# Computed variants of a nanobody against a HicA family toxin

## Sequences

Target, a HicA family addiction module toxin from the Parcubacteria group (possibly one domain of a longer protein): MKPAEMLRVLLKAGFVIIRTRGSHILLRHPVTKRATTVLMHSGDLYRRTIANTLKQAGLPVKEFLRLLKH

Starting nanobody (VHH), 123 residues: QVQLVESGGGLVQAGGSLRLSCAASGFDFEIEQSGWYRQAPGKEREFVAAINEVGGTAYYADSVKGRFTISRDNAKNTVYLQMNSLKPEDTAVYYCAVDGFERGGGPRFLTYWGQGTQVTVSS

Backbone model:
Amino acid sequence: MKPAEMLRVLLKAGFVIIRTRGSHILLRHPVTKRATTVLMHSGDLYRRTIANTLKQAGLPVKEFLRLLKH
Amino acid sequence: QVQLVESGGGLVQAGGSLRLSCAASGFDFEIEQSGWYRQAPGKEREFVAAINEVGGTAYYADSVKGRFTISRDNAKNTVYLQMNSLKPEDTAVYYCAVDGFERGGGPRFLTYWGQGTQVTVSS
Repeated sequence: MKPAEMLRVLLKAGFVIIRTRGSHILLRHPVTKRATTVLMHSGDLYRRTIANTLKQAGLPVKEFLRLLKH
Repeated sequence: QVQLVESGGGLVQAGGSLRLSCAASGFDFEIEQSGWYRQAPGKEREFVAAINEVGGTAYYADSVKGRFTISRDNAKNTVYLQMNSLKPEDTAVYYCAVDGFERGGGPRFLTYWGQGTQVTVSS
């Protein structure tokens, strides 16, 4: 999966971009106050990077898969 | 090639209201989020509000929550900031920004900024 796909899932989950620093995009959820970062690059995300992003976001894998299909 | 044009700034007395507009043009750019930032003299630019374009979720800085409302008119490709109950502390140059992907430029995520509009709140 590409970083852009992860970014779109986080936006669908209600995250908002609050800052960009180079290729690093910081997102925060206005209700849960959780924050996570997406690094924008041209390659695919490693499975571990996907897992860490979801953990930081508090986004369950089941919900992630649901938003990805949409 | 994206151009952002802010309008609606000016001088207003404390307790008053203003509505800022930011019209975007140059559609080789896929906007994911639109937002407002502000910079007072001698201070760093600070986040005010943003609305993501995917789900329409809005987020506000604590200092403006309950007083400011961000909204978007997709037909006009314009984002608004309704500012109510204005305080002298809100005096700043207000910048709109869009975040997204440039078409034909590869998968680069970019931020474009407007030139800014002055808001001055007198007591």

Residues were numbered sequentially along each chain as shown, not by an antibody numbering scheme. Structures and outcomes alike were computed with a predictive model; nothing was measured, and whether any of these designs really binds is unknown.

## The site

HicA toxins are the RNA-cleaving partners of toxin-antitoxin pairs. The modelled nanobody covered a mixed surface of this one. Helical residues Ala4, Leu7, Arg8, Leu11 and Lys12 formed one side, strand residues Val16, Ile17, Ile18, Ile25 and Arg28 formed the other, and Gly14, Phe15, Pro30 and Met40 lay in loops. The site was therefore greasy at its centre, with several positive charges around it.

In the starting design, CDR1 residues Glu30 and Glu32 both formed salt bridges with target Arg8, while Gln33 reached target Ile17. In CDR2, Asn52 hydrogen-bonded to the backbone of target Leu11 and Phe15, and Tyr59 lay across Val16, Ile18, Arg28 and Pro30. In CDR3, Phe101 and Phe109 filled the apolar area around target Leu7 and Met40. Each variant below was compared with the baseline, meaning the best design reached by that point.

## F109I

Replacement of Phe109, in CDR3, with Ile gave a predicted loss, and the starting design remained the baseline. Phe109 had packed against target Leu7, Ile17, Ile25 and Met40. The variant had no reliably placed interface, so contacts for Ile109 could not be read. Ile is also apolar but smaller and without a ring, and it may have filled this pocket less completely.

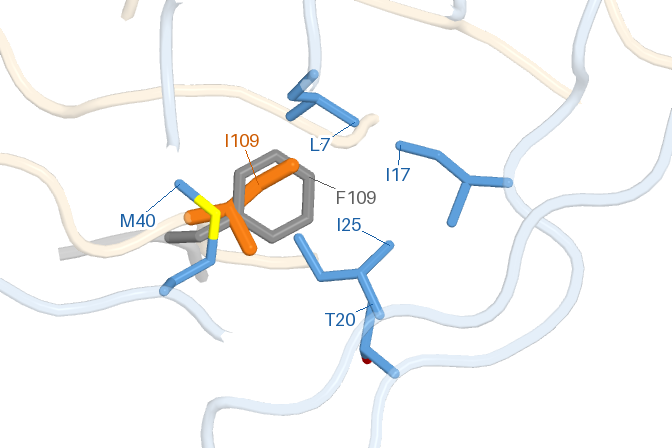
Close-up of F109I, with the old side chain in gray, the new one in orange and target residues Leu7, Ile17, Thr20, Ile25 and Met40 in blue. These views use one predicted model apiece and draw its polar contacts as dashes; the description keeps to bonds found in a majority of the models.

## Q33W

Replacement of Gln33, in CDR1, with Trp was predicted to destabilize the complex strongly, so the baseline did not change. Gln33 had packed on target Val16 and Ile17, and its side chain had hydrogen-bonded to the backbone of Ile17. No dependable placement was obtained for the variant. Trp is much larger and lacks the amide group, so the likely cost was the loss of a compact polar contact.

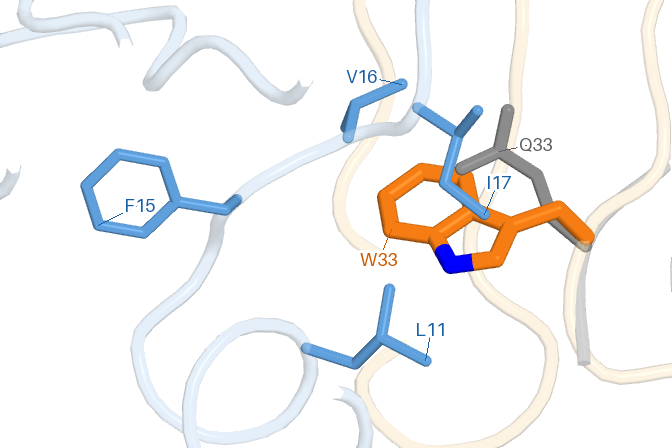
Close-up of Q33W, with the variant laid onto the earlier design's pose and target residues Leu11, Phe15, Val16 and Ile17 drawn.

## T111E

With Thr111, near the end of CDR3, changed to Glu, the variant came out far behind in the prediction and was not carried forward. Thr111 had made only marginal contact with target Thr20, and the new interface was too uncertain to interpret. The old contacts do not explain so large an effect. Glu is bulkier and negatively charged, which may have been unwelcome here, but that remains a guess.

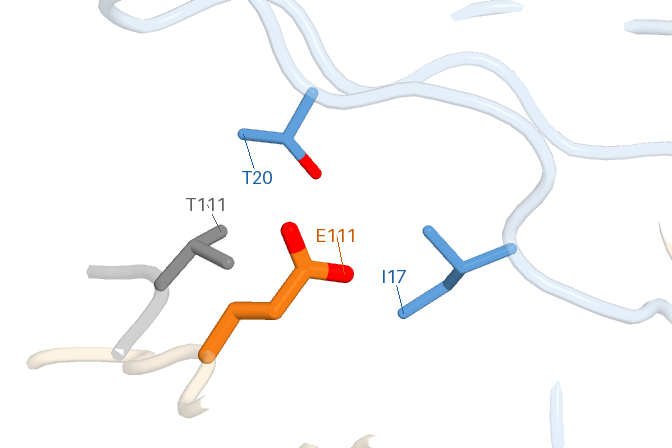
Close-up of T111E, with target residues Ile17 and Thr20 drawn.

## F101Y

Replacement of Phe101, in CDR3, with Tyr had essentially no predicted effect, and Phe101 was kept. Phe101 had packed on target Ala4, Leu7 and Met40. Tyr101 stayed on Ala4, moved onto Arg8, and gained a side-chain hydrogen bond to the backbone of Ala4. Its neighbour Phe109 lost contact with Met40. The added polar contact was probably offset by the reduced apolar packing.

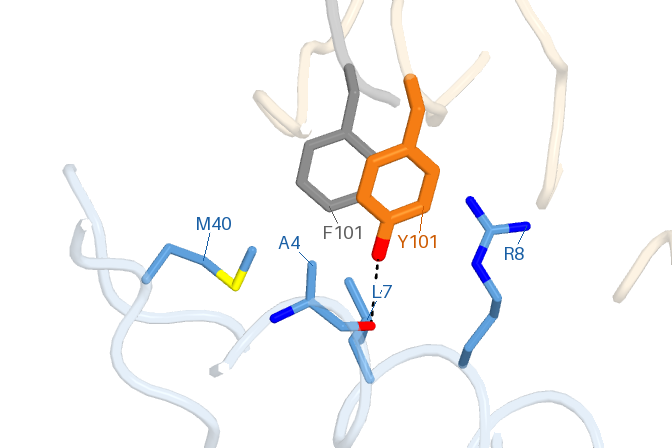
Close-up of F101Y, with target residues Ala4, Leu7, Arg8 and Met40 drawn.

## Q33E

Replacement of Gln33 with Glu, at the CDR1 position already tried as Trp, brought a large predicted loss. The baseline stood. Gln33 and Glu33 are similar in size, but Glu carries a negative charge in place of the neutral amide. The variant's interface was again not confidently placed. Taken with Q33W, the result suggests that the neutral amide itself mattered for the contact with target Val16 and Ile17.

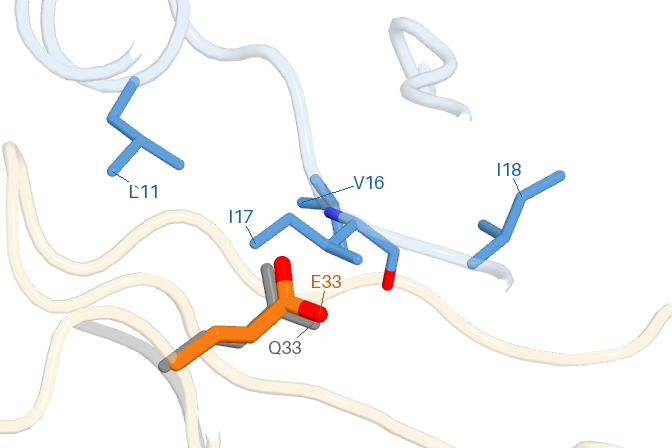
Close-up of Q33E, with the variant laid onto the earlier design's pose and target residues Leu11, Val16, Ile17 and Ile18 drawn.

## E32Y

Replacement of Glu32, in CDR1, with Tyr gave a large predicted gain, and this variant became the new baseline. Glu32 had formed a salt bridge with target Arg8 and packed on Leu11. Tyr32 gave up the charge pairing but hydrogen-bonded to Arg8 and packed on both residues. Elsewhere, binder Glu44 gained a salt bridge with target Arg21, and Thr57 a hydrogen bond to the backbone of Gly14. An aromatic side chain with a polar group probably suited this mixed surface better than a charge alone, although the distant contacts may have contributed.

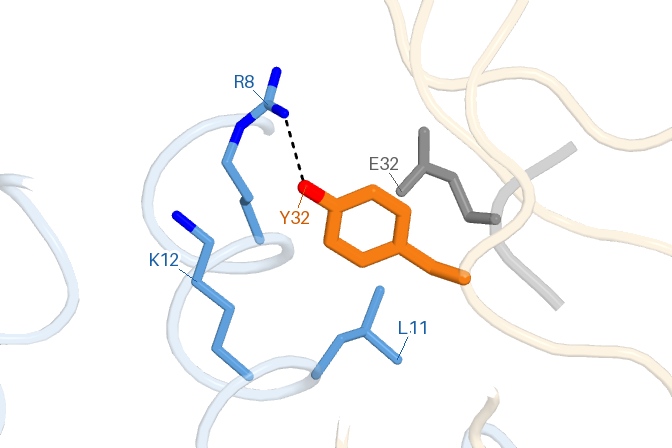
Close-up of E32Y, with target residues Arg8, Leu11 and Lys12 drawn.

## G55V

For the replacement of Gly55, in CDR2, with Val, the predicted effect was positive, and Val55 was carried forward together with Tyr32. Gly55 had only grazed target Leu11, whereas Val55 packed on Gly14. The gain came despite losses elsewhere: the hydrogen bonds from Tyr32 to Arg8 and from Thr57 to Gly14, and the packing of Thr57 on Pro30. A small apolar side chain probably covered surface that Gly had left open.

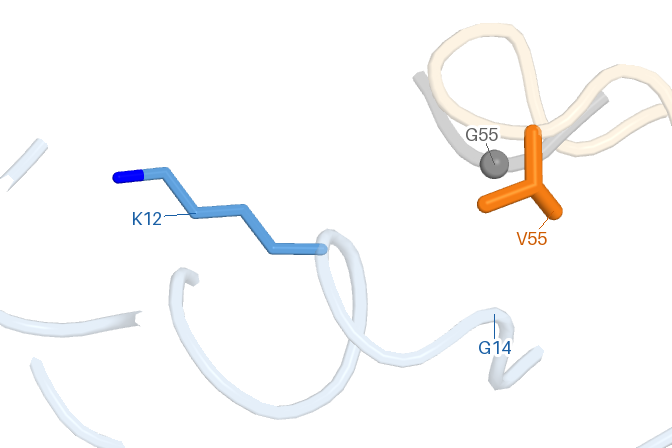
Close-up of G55V, with target residues Lys12 and Gly14 drawn.

## P107S

Replacement of Pro107, in CDR3, with Ser left the prediction about level, so Pro107 was retained. Pro107 had packed on target Glu5; Ser107 only skimmed Ala4 and Glu5. In CDR1, Ile31 took over packing on target Arg8, Leu11 and Lys12 as Tyr32 lost it. The small side chain at position 107 probably contributed little in either form.

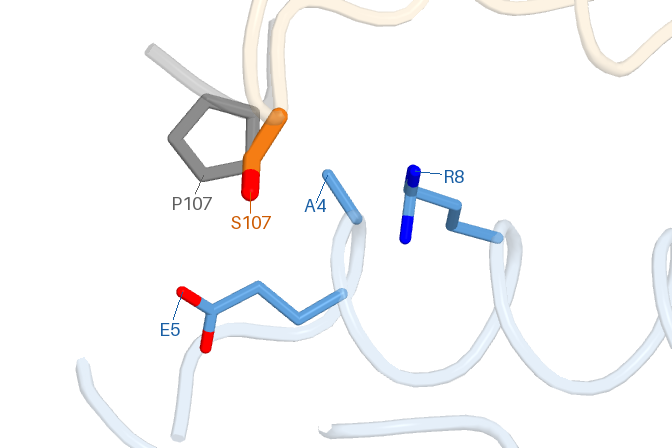
Close-up of P107S, with target residues Ala4, Glu5 and Arg8 drawn.

## N52L

Replacement of Asn52, in CDR2, with Leu was predicted to destabilize the complex severely, and the baseline was unchanged. The side chain of Asn52 had hydrogen-bonded to the backbone of target Leu11 and Phe15 while packing on Gly14. Leu52 packed on Leu11 and Gly14 but could form neither hydrogen bond. Tyr32 and Val54 also lost contact with Lys12, and Val55 with Gly14. The likeliest reason for the loss is that greasy contact could not replace the polar pairing.

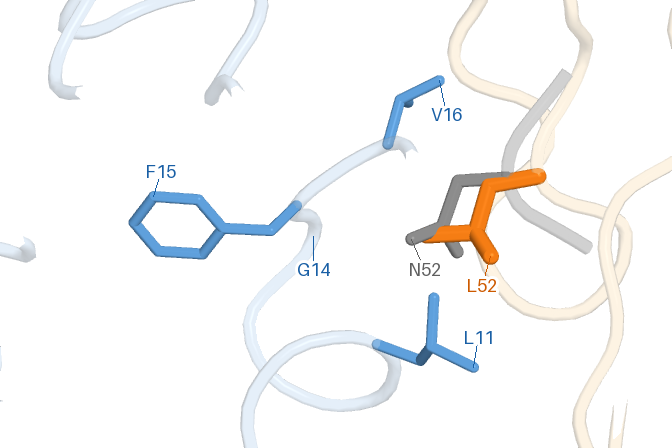
Close-up of N52L, with target residues Leu11, Gly14, Phe15 and Val16 drawn.

## Y59E

Replacement of Tyr59, in CDR2, with Glu came out level with the baseline in the prediction, and Tyr59 stayed. Tyr59 had packed on target Val16, Ile18, Arg28 and Pro30. Glu59 kept Val16 and Pro30, lost Ile18, and formed a salt bridge with Arg28; Thr57 regained packing on Pro30. The new charge pairing may have roughly paid for the lost aromatic surface.

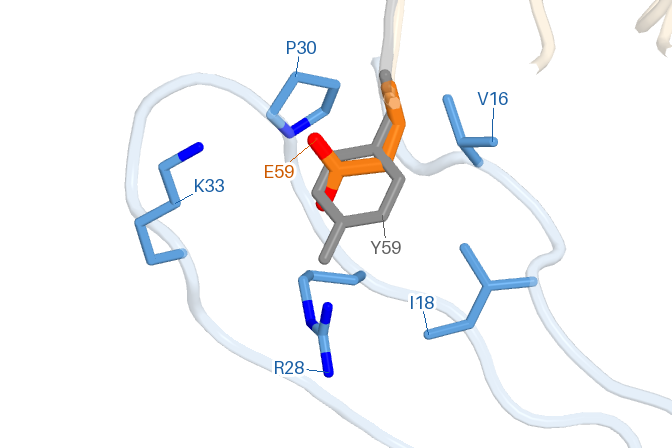
Close-up of Y59E, with target residues Val16, Ile18, Arg28, Pro30 and Lys33 drawn.

## Y32P

Replacement of Tyr32, in CDR1, with Pro produced a large predicted loss, and Tyr32 was kept. Tyr32 had packed on target Arg8, Leu11 and Lys12, while Pro32 had no lasting contact with the target. Glu30 recovered a salt bridge with Arg8, and Ile31 packed on Arg8 and Leu11, yet these did not make up the difference. Pro offers neither an aromatic ring nor a polar side-chain group, which fits the earlier preference for Tyr here.

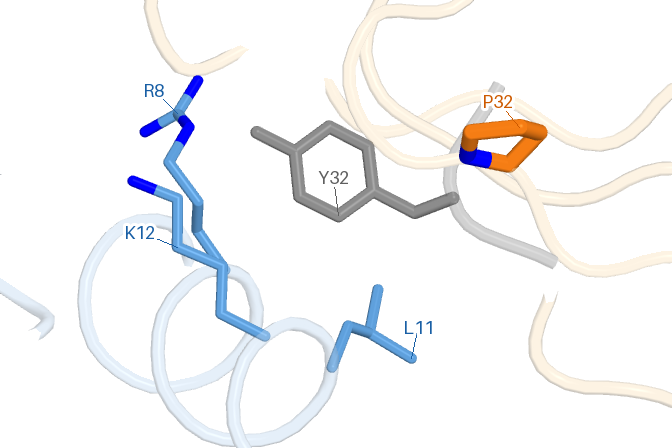
Close-up of Y32P, with target residues Arg8, Leu11 and Lys12 drawn.

## D99N

Replacement of Asp99, in CDR3, with Asn made no real difference in the prediction, and the baseline was retained. Both side chains packed on target Ile17. Tyr37 gained a hydrogen bond to the backbone of Ile18 and Phe101 gained packing on Leu7, while Tyr32 lost Lys12. Removing the negative charge while keeping a polar side chain of similar size was apparently not enough to matter beside an apolar Ile.

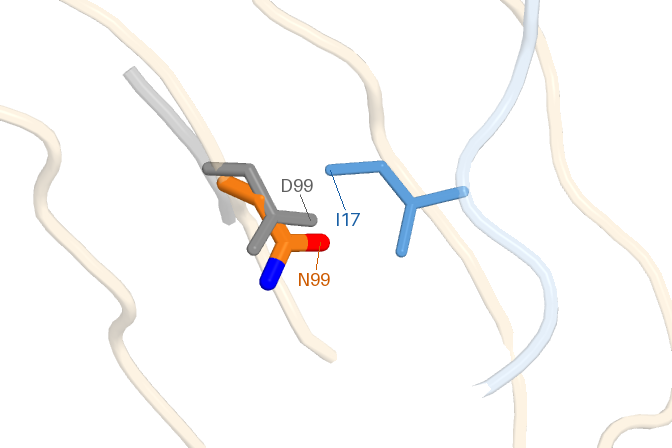
Close-up of D99N, with target residue Ile17 drawn.

## A58W

Replacement of Ala58, in CDR2, with Trp was predicted to be neutral, so Ala58 remained. Despite its much greater size, Trp58 came no closer than Ala58 to a real contact, each only brushing target Pro30. Val55 lost its packing on Gly14. The extra aromatic surface probably found no partner on the target.

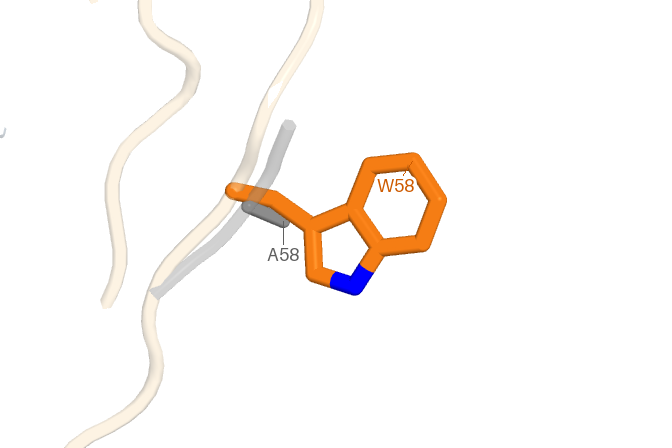
Close-up of A58W, with no target residue close enough to be drawn.

## D99F

Replacement of Asp99, in CDR3, with Phe was predicted to stabilize the complex, and it joined Tyr32 and Val55 in the new baseline. Asp99 had packed on target Ile17 alone; Phe99 packed on Ile17 and Thr20. Tyr37 gained a hydrogen bond to the backbone of Ile17, and Phe101 gained packing on Leu7. Similar secondary gains had accompanied the neutral D99N, so the larger apolar surface of Phe is the more likely source of the improvement.

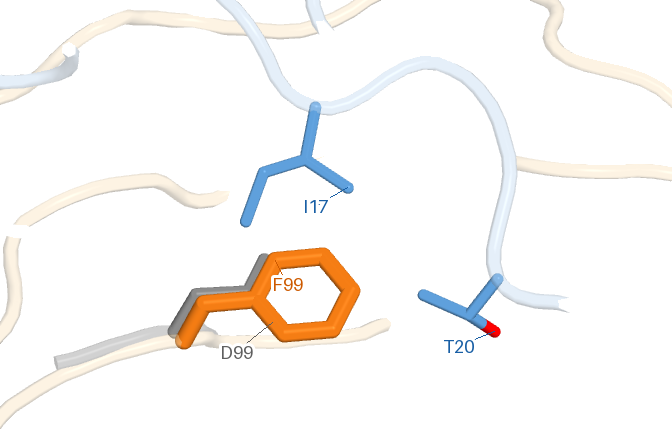
Close-up of D99F, with target residues Ile17 and Thr20 drawn.

## F29L

Replacement of Phe29, in CDR1, with Leu left the predicted binding essentially unchanged, and Phe29 was kept. Neither side chain had a stable contact with the target. Exchanging one apolar residue for another away from the interface would be expected to matter little.

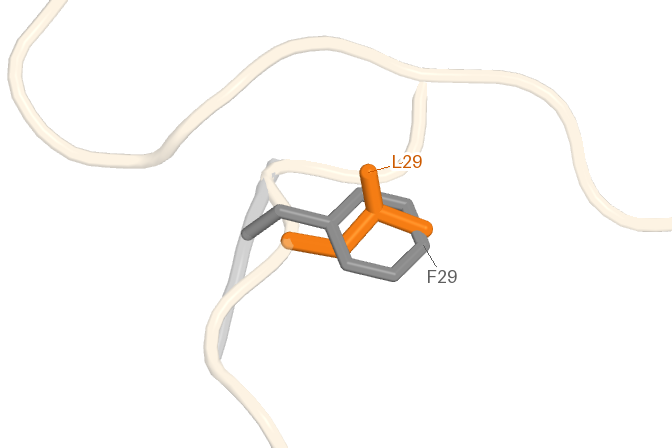
Close-up of F29L, with no target residue close enough to be drawn.

## G106P

Replacement of Gly106, in CDR3, with Pro ended level with the baseline in the prediction and was not adopted. Neither residue touched the target consistently. The neighbouring Pro107 gained packing on target Ala4, but this brought no discernible predicted benefit.

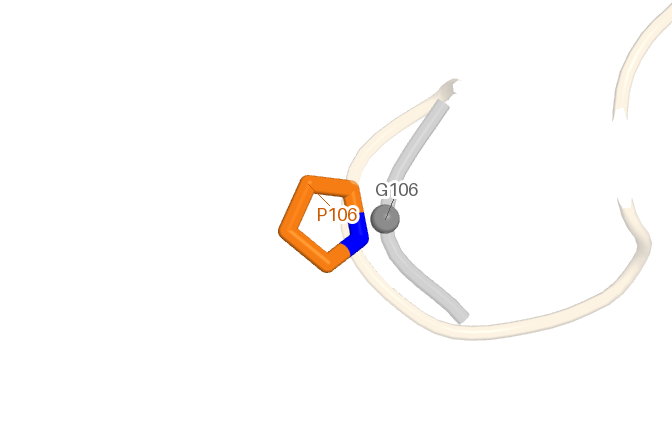
Close-up of G106P, with no target residue close enough to be drawn.

## V55L

Replacement of Val55, in CDR2, with Leu was neutral in the prediction, so Val55 stayed in the baseline. Both side chains packed on target Gly14, and no other contact changed. The longer apolar side chain apparently found nothing further to cover.

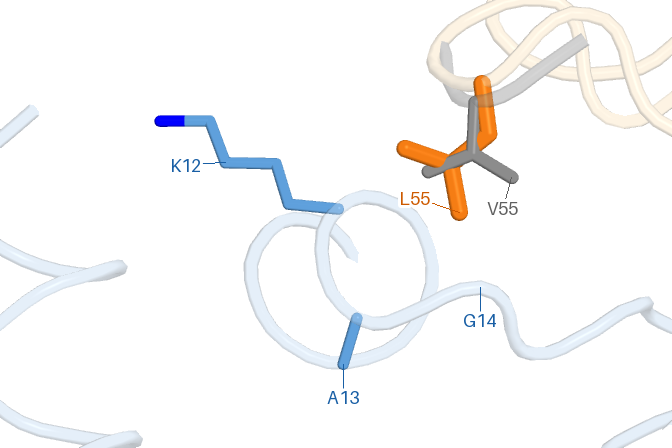
Close-up of V55L, with target residues Lys12, Ala13 and Gly14 drawn.

## Y59E, repeated

Replacement of Tyr59 with Glu, now alongside Phe99, again gave no meaningful predicted change, and Tyr59 was retained. Glu59 lost Ile18 but kept Val16 and Pro30, and it formed salt bridges with target Arg28 and Lys33. Tyr60, through its backbone, also hydrogen-bonded to Arg28. As before, charge pairing probably compensated for lost aromatic packing without surpassing it.

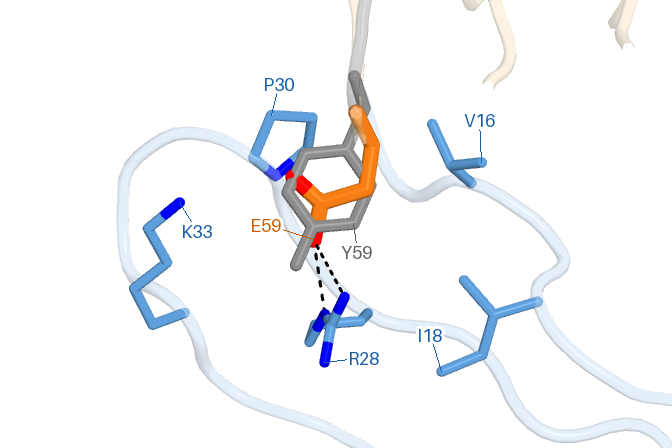
Close-up of Y59E in the later baseline, with target residues Val16, Ile18, Arg28, Pro30 and Lys33 drawn.

## Final design

The best design overall was E32Y/G55V/D99F, with a large predicted gain over the starting nanobody and a confidently modelled interface.

Final nanobody: QVQLVESGGGLVQAGGSLRLSCAASGFDFEIYQSGWYRQAPGKEREFVAAINEVVGTAYYADSVKGRFTISRDNAKNTVYLQMNSLKPEDTAVYYCAVFGFERGGGPRFLTYWGQGTQVTVSS

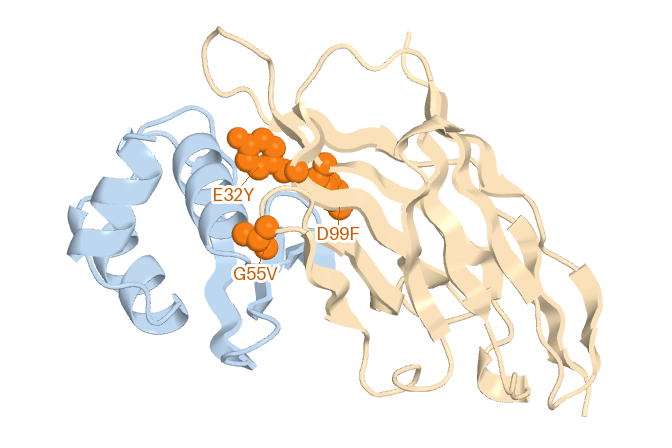
The whole final complex, with the target in pale blue, the binder in pale orange and the side chains that differ from the start as orange spheres.

## What this target wants from a binder

The predictions favored a binder that combined aromatic and apolar packing with a few well-placed polar contacts. Over the helix, position 32 faced target Arg8, Leu11 and Lys12. Tyr was favored there over both Glu and Pro, so opposite charge alone was not the best answer to Arg8.

Two positions called for specific amides. Gln33 served target Val16 and Ile17, and neither a bulky aromatic nor a negative charge was an acceptable substitute. Asn52 served the backbone of Leu11 and Phe15, and an apolar side chain there was strongly disfavored even though it still packed.

In CDR3, the predictions favored Phe at position 99, against Ile17 and Thr20, over Asp or Asn. At position 109, Phe was preferred to Ile for the pocket formed by Leu7, Ile17, Ile25 and Met40. Position 101 accepted Phe or Tyr. In CDR2, position 55 favored a modest apolar side chain near Gly14, with Val better than Gly and Leu no better than Val.

Position 59 was flexible: Tyr used packing and Glu used the positive charges of Arg28 and Lys33, with equal predicted results. The single changes tried at positions 29, 58, 106 and 107 were also neutral, which makes these less promising places to seek gains. Glu at position 111 is best avoided, although the reason is unclear. Binder Lys65 sat near target Lys33, a pairing of like charges that was never varied and so remains an open question.